# Mutating a minibinder against a Pseudomonadota carrier domain-containing protein

Target, a carrier domain-containing protein (possibly one domain of it): MKTETMLIQILESVIGVKKVTGDTRFLDIGGNSLNLVEVLKQIKAKTGVAPSPRLFFDKTRSTVAALSAEIDTLREMSSAAAPVAG

Starting minibinder, 74 residues: SEEEKAASRERLIRMFRQILEEIGPQMDKPAYAQMKKDLSAARKSNPSVEDLQKLLEFYREIREELLEEEKASQ

The two are predicted to dock like this:
């Protein structure tokens, strides 16, 4: 599953909204600190990483597309570090 | 007890406010405004100690991130 599709499903489930797209910003659909707790929990459970909570409040970096890209970056960094020999 | 839970919530809310005041100048204005609303909502909604602890952890992560950015720019 694409990270963006996964994140859309999480946001729709936790916040209870529809019509989430890559251009959607977390705060614009009713995101807040309290529901972010659950969103980050689900992202961590599905991907093993979690983006900084700060990004979810950022005007330009809190779009689904931007958050998905950050999740992908964190996954690559975590994967590269984990398989170090010895 | 309910009294111990109330005291714990009050301490955690004070810690939120302190962190928010510390990081506020470095945050985007809309983000800061939303975090202030969330703090006010947490005081009114009587959230669990566990939820407040998780929220405090996230605010601490933001503070650590901003400190790392400041250190990296030195």
């Amino acid at each position: 599953m694409k990270t963006e599709t996964m994140l859309i499903q999480i946001l729709e489930s936790v916040i209870g909204v529809k019509k989430v797209t890559g251009d959607t910003r977390f705060l614009d659909i009713g995101g807040n600190s309290l529901n972010l707790v659950e969103v980050l929990k689900q992202i961590k459970a599905k991907t093993g990483v979690a983006p900084s909570p700060r990004l979810f409040f950022d005007k330009t970096r809190s779009t689904v597309a931007a958050l998905s890209a950050e999740i992908d970056t964190l996954r690559e960094m975590s994967s590269a570090a984990a398989p170090v020999a010895g | 007890s309910e009294e111990e839970k109330a005291a714990s919530r009050e301490r955690l809310i004070r810690m939120f406010r302190q962190i928010l005041e510390e990081i506020g100048p470095q945050m985007d204005k809309p983000a800061y405004a939303q975090m202030k609303k969330d703090l006010s909502a947490a005081r009114k909604s009587n959230p669990s100690v566990e939820d407040l602890q998780k929220l405090l952890e996230f605010y601490r992560e933001i503070r650590e991130e901003l400190l790392e950015e400041e250190k990296a720019s030195q």

The site is mostly helical. Target L27, L34, L36, V37, L40, P53 and F57 offer nonpolar surface, while target N32, S33, S52 and R54 offer polar groups.

The binder meets it with helices 2 and 3. Binder A31 and M35 rest on target F57, and binder F58 covers target V37, L40 and P53. Binder D38 and Y59 hydrogen-bond to target S33, binder E65 does so to target S52, and binder E69 forms a salt bridge with target R54.

All structures and outcomes here are computed, with a predicted interface score standing in for an experiment. Each mutant is made from and compared with the working design, the best one so far.

## E65P

With E65P, the design is expected to be a much weaker binder. The glutamate in helix 3 hydrogen-bonds to target S52, and the mutant cannot be placed reliably on the target. Proline cannot make that bond and tends to break helices, so either effect may contribute.

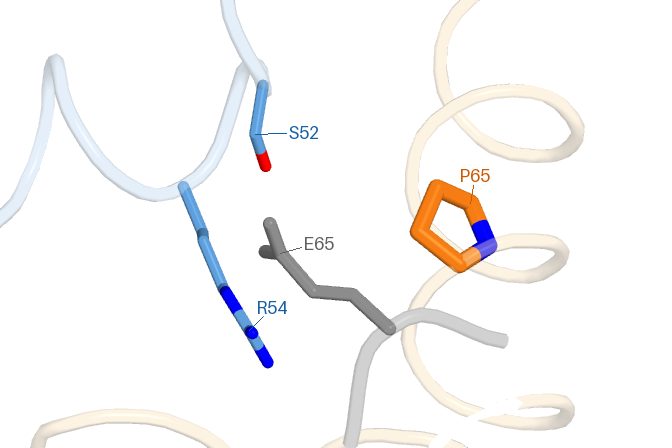
Binder E65P near target S52 and R54, with the old side chain in gray, the new one in orange and target residues in blue. These views use one predicted model apiece and draw its polar contacts as dashes; only those that persist from model to model count as bonds in the text.

## M35R and E69S

The M35R and E69S mutant is far inferior by the score, and its pose is uncertain. Arginine puts a charge where methionine lies against target F57, while serine cannot keep the salt bridge to target R54. Both changes are plausibly costly, but their shares are unknown.

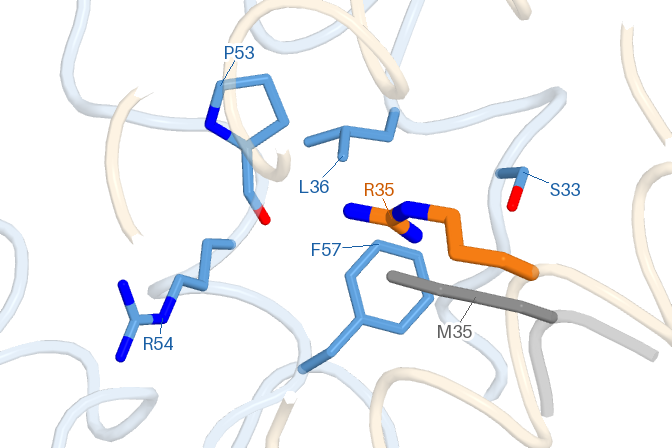
M35R, overlaid on the earlier design's pose, with target S33, L36, P53, R54 and F57.

## D51L

D51L is expected to make a stronger binder, and it enters the working design. The aspartate in helix 3 has no steady target contact, whereas leucine reaches target V37, probably extending the hydrophobic interface. Elsewhere, binder Q34, F58 and E65 gain contact with target N32, L36 and R54 respectively, and binder I62 loses target P53.

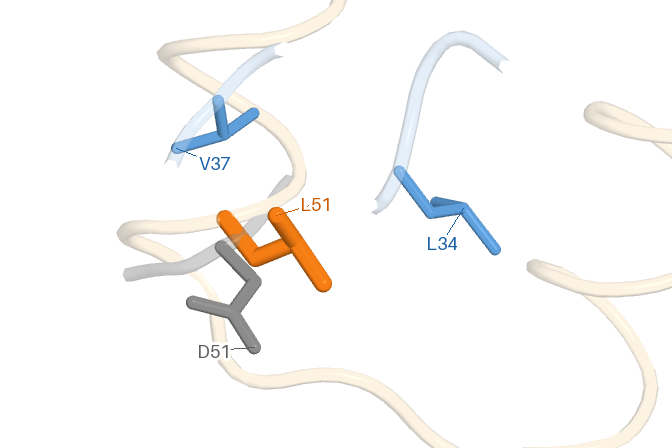
D51L beside target L34 and V37.

## Q34Y

By the score, Q34Y is far inferior. The glutamine in helix 2 sits against target L27 and N32, and with tyrosine the model finds no dependable arrangement. The rigid ring may be too large for this spot.

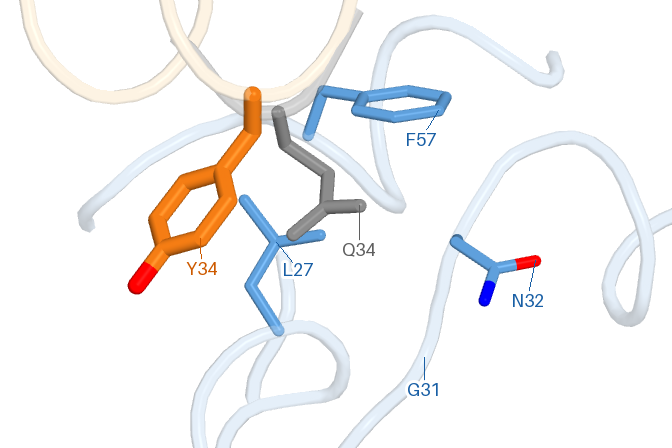
Q34Y, superimposed on the earlier design's pose, with target L27, G31, N32 and F57.

## D38R and F58L

A much weaker binder is expected from D38R with F58L. Binder D38, in helix 2, hydrogen-bonds to both the backbone and side chain of target S33, and binder F58 spans target L36, V37, L40 and P53. The mutant has no clear pose. Arginine cannot accept hydrogen bonds as aspartate does, and leucine offers less surface than phenylalanine, so either could be responsible.

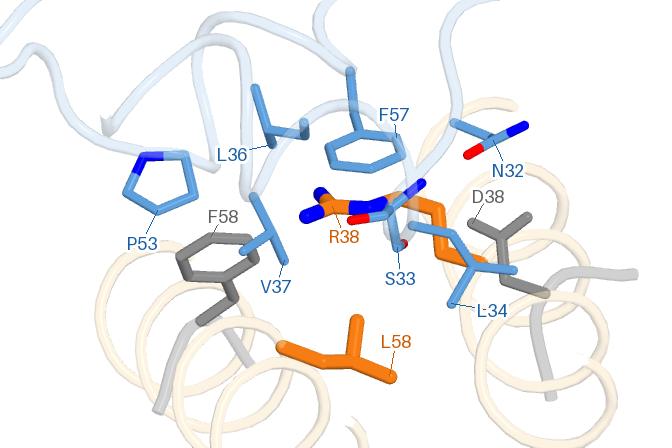
D38R and F58L, laid onto the earlier design's pose, with target residues including S33, V37 and P53.

## Q34H

The Q34H mutant is inferior by the score. Histidine keeps the contact with target L27 but not the one with target N32. Its smaller ring is tolerated better than tyrosine's, though flexible glutamine seems to fit better than either.

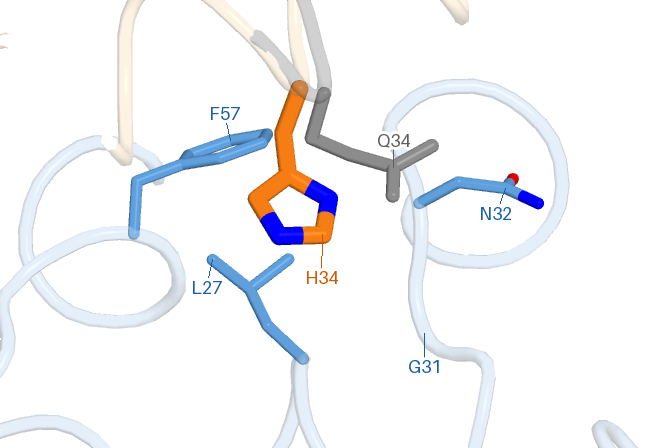
Q34H among target L27, G31, N32 and F57.

## P30E

P30E is superior by the score and is carried forward. The proline in helix 2 only grazes target L27. Glutamate lies against that leucine and forms a salt bridge with target R25, gains that apparently outweigh the nearby negative charge of target D28.

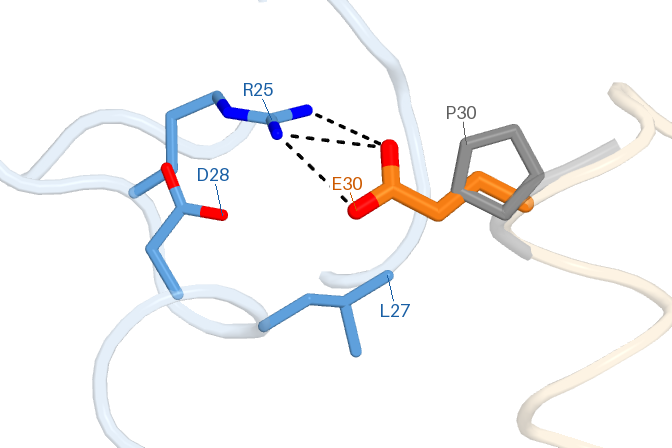
P30E with target R25, L27 and D28.

## Q18E and L66V

Together, Q18E and L66V are expected to give a weaker binder. Binder position 18, in helix 1, has no steady target contact with either residue, and valine at 66 touches target R54 as leucine does. The contacts do not explain the result, though valine's lower helix propensity might contribute.

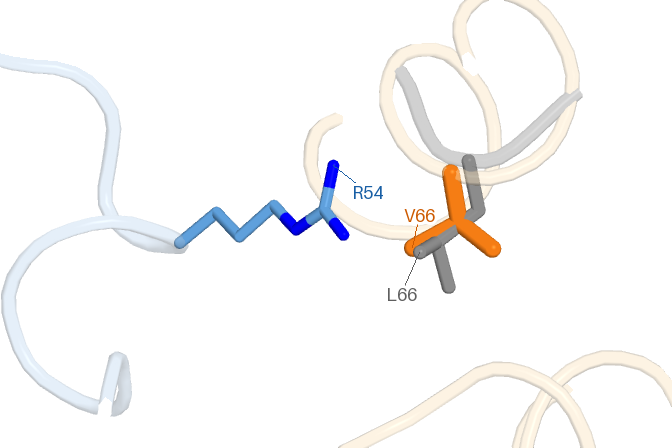
L66V next to target R54.

## L51M

L51M leaves the score about level, so leucine stays. Both side chains rest on target V37, which suggests that nonpolar character matters more here than exact shape.

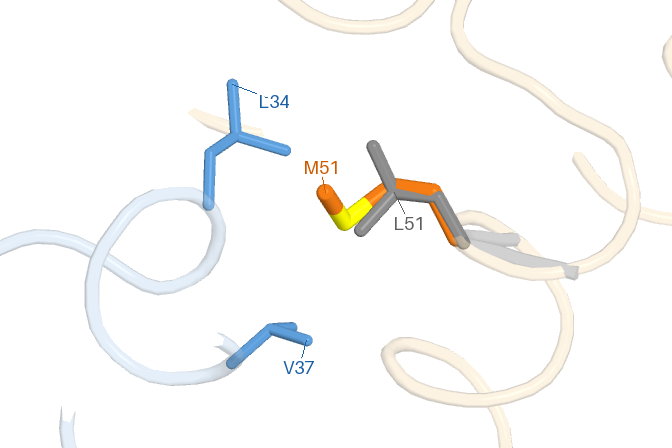
L51M beside target L34 and V37.

## E64A and L66A

The pair E64A and L66A comes out inferior by the score. Binder position 64 has no steady target contact before or after, but alanine at 66 only brushes target R54, where leucine makes fuller contact. Binder E30 also loses its packing against target L27. Reduced packing may explain the drop, although E64A could play a part.

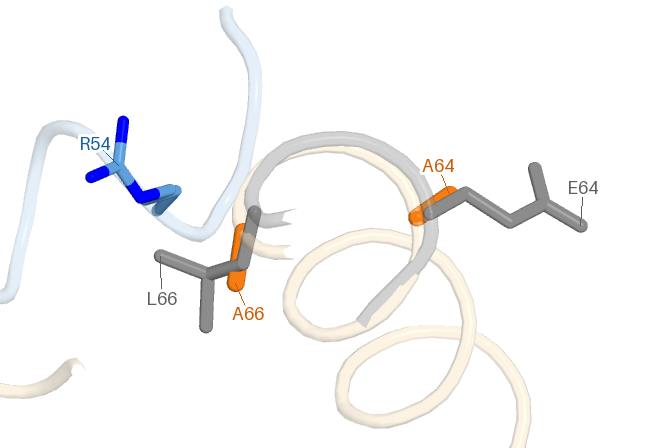
L66A and E64A with target R54.

## D38E

The D38E mutant is expected to be a far weaker binder. Glutamate keeps the charge and adds just one methylene, yet no reliable pose emerges. The hydrogen bonds to target S33 probably depend on aspartate's exact reach, with little room for a longer side chain beside target N32.

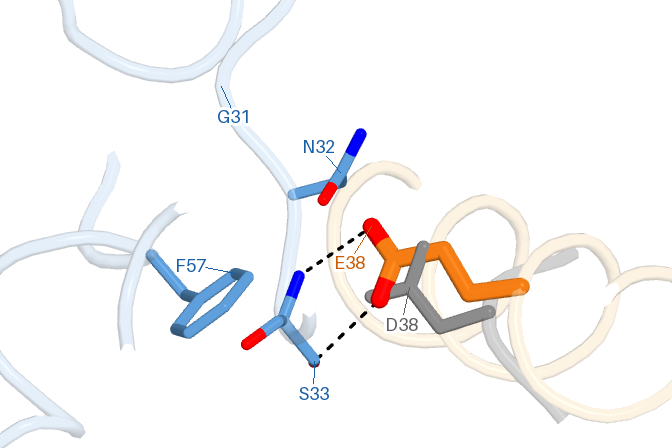
D38E near target G31, N32, S33 and F57.

## D38L and E61D

Combining D38L with E61D gives a mutant far inferior by the score, with no trustworthy placement. Leucine's side chain cannot hydrogen-bond to target S33, and shortening binder E61 may pull it away from target P53. The sensitivity of position 38 makes it a suspect, but this pair does not isolate it.

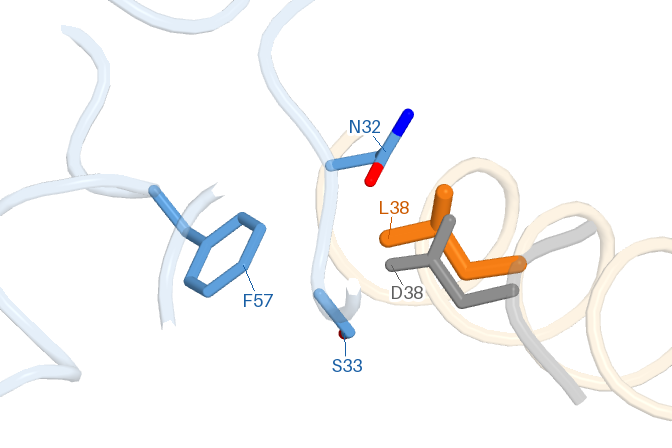
D38L facing target N32, S33 and F57.

## A7V

A7V is expected to bind about as well as the working design and is not kept. The position lies in helix 1, away from the site, and neither side chain makes steady contact with the target.

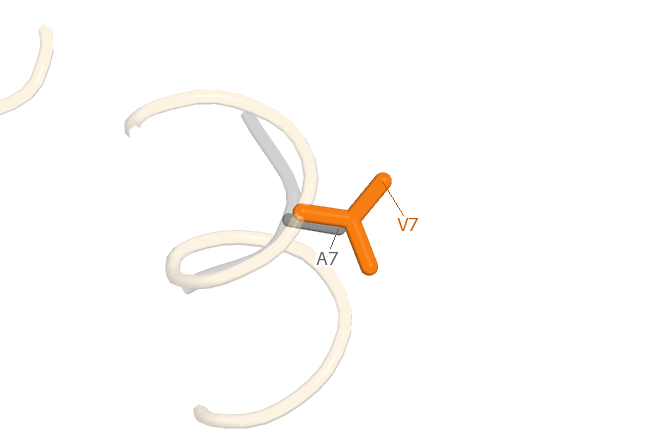
A7V, with no target residue close enough to draw.

## D28A and E65G

With D28A and E65G, expected binding is much weaker and the pose is unresolved. Binder D28, in a loop, only skims target K59, whereas binder E65 hydrogen-bonds to target S52 and leans on target R54. Glycine removes that side chain and may loosen helix 3, making it the likelier, though unproven, cause.

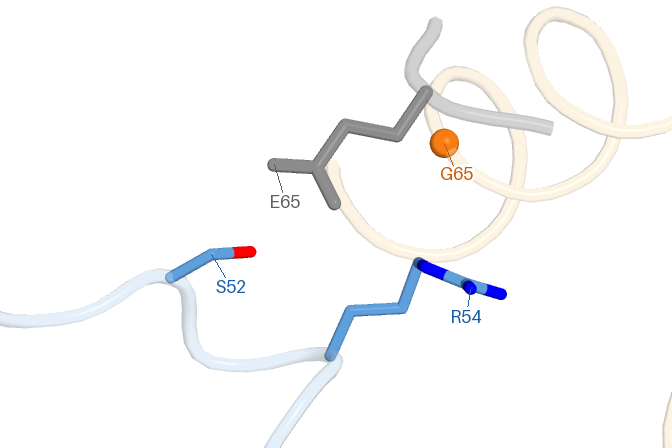
E65G near target S52 and R54.

## M35W and K54F

M35W plus K54F is inferior by the score. Tryptophan still meets target F57 and phenylalanine still meets target V37, but binder A31 loses its contact with target F57. The bulky tryptophan may crowd out that neighbor, although the two mutations cannot be judged separately.

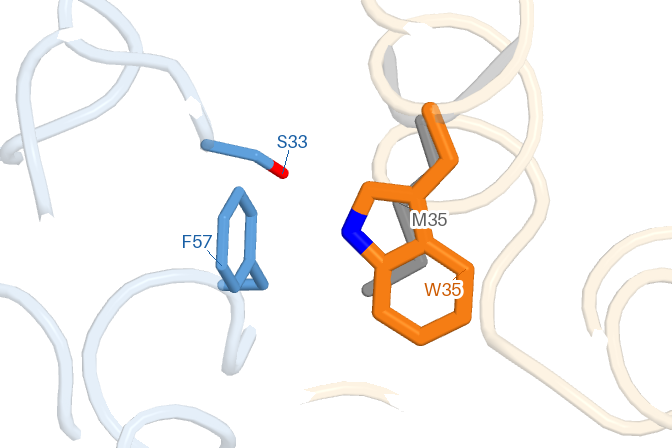
M35W with target S33 and F57.

## L55K

L55K is expected to yield a much weaker binder. The leucine in helix 3 nestles against target S33, L34 and V37, and the lysine mutant has no convincing docked position. Burying a charge against this largely nonpolar patch is probably costly.

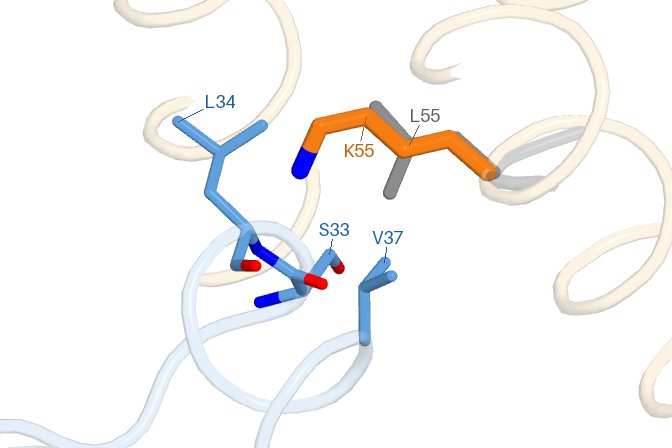
L55K, overlaid on the earlier design's pose, with target S33, L34 and V37.

## D38H and E65Q

The mutant carrying D38H and E65Q is far inferior by the score and cannot be positioned with confidence. Histidine puts a ring where aspartate bonds to target S33. Glutamine drops the negative charge beside target R54, though it could in principle still bond to target S52. Either change may matter.

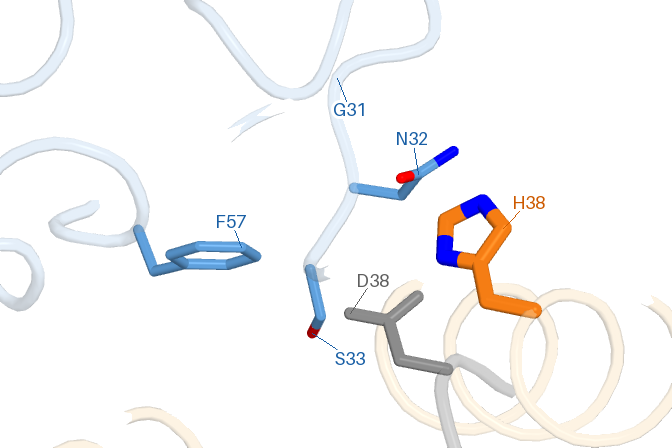
D38H among target G31, N32, S33 and F57.

## I19V and L55I

Together, I19V and L55I are expected to give a much stronger binder, and both join the working design. Binder position 19, in helix 1, has no steady target contact either way. Isoleucine at 55 keeps target S33 and L34 but gives up target V37, while binder D38 gains contact with target L34. The helices may settle slightly differently around target S33, but the contacts do not clearly explain so large a gain, and neither mutation can be credited alone.

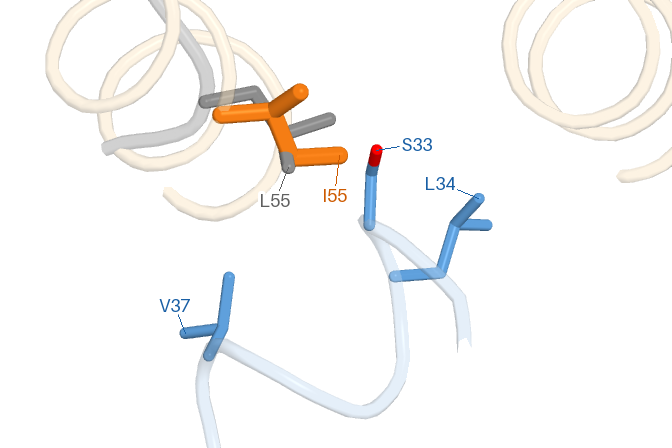
L55I beside target S33, L34 and V37.

## Q34A and L66I

By the score, Q34A with L66I is far inferior. Alanine at 34 still touches target L27, and binder position 66 hardly reaches target R54 before or after. Binder D38 loses its contact with target L34, hinting at a shifted fit, but these small changes leave the size of the drop unexplained.

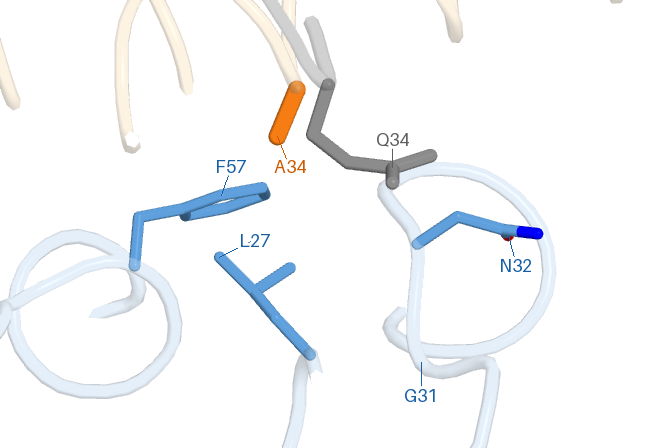
Q34A near target L27, G31, N32 and F57.

## The final design: I19V, P30E, D51L and L55I

The best design overall: SEEEKAASRERLIRMFRQVLEEIGPQMDKEAYAQMKKDLSAARKSNPSVELLQKILEFYREIREELLEEEKASQ

It is expected to be a much stronger binder than the starting design, and its interface is predicted with confidence.

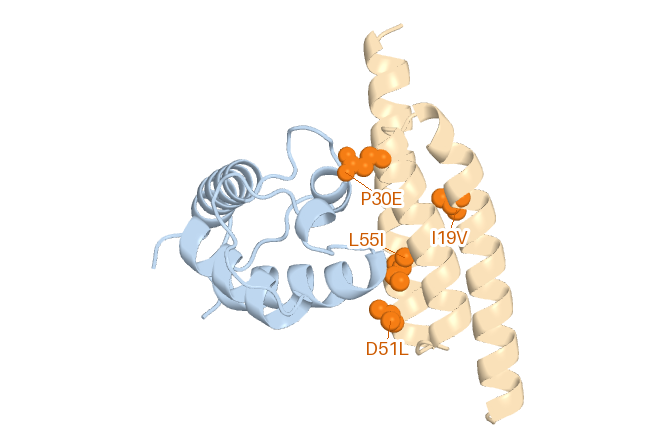
The final complex, with the target in pale blue, the binder in pale orange and side chains that differ from the start as orange spheres.

## What this target wants from a binder

The predictions favor aspartate at binder position 38, hydrogen-bonding to target S33 alongside binder Y59. Every mutant replacing it fares far worse, even with glutamate as the only change.

Around it they favor nonpolar side chains: leucine or methionine at binder 51 for target V37, and isoleucine at 55 (tested only with valine at 19) for target S33 and L34. Binder F58 covers the patch formed by target L36, V37, L40 and P53, and binder A31 and M35 cover target F57. Glutamine is preferred at binder 34, against target L27.

Glutamates suit the polar parts of the site, with binder E30 meeting target R25, binder E65 target S52, and binder E69 target R54. The evidence is most direct for E30, since the others are changed only in pairs or to proline.

The predictions disfavor rings at binder 34, lysine at 55 and proline at 65. Paired mutations also argue, less specifically, against arginine or tryptophan at 35, leucine at 58, glycine at 65 and replacing leucine at 66.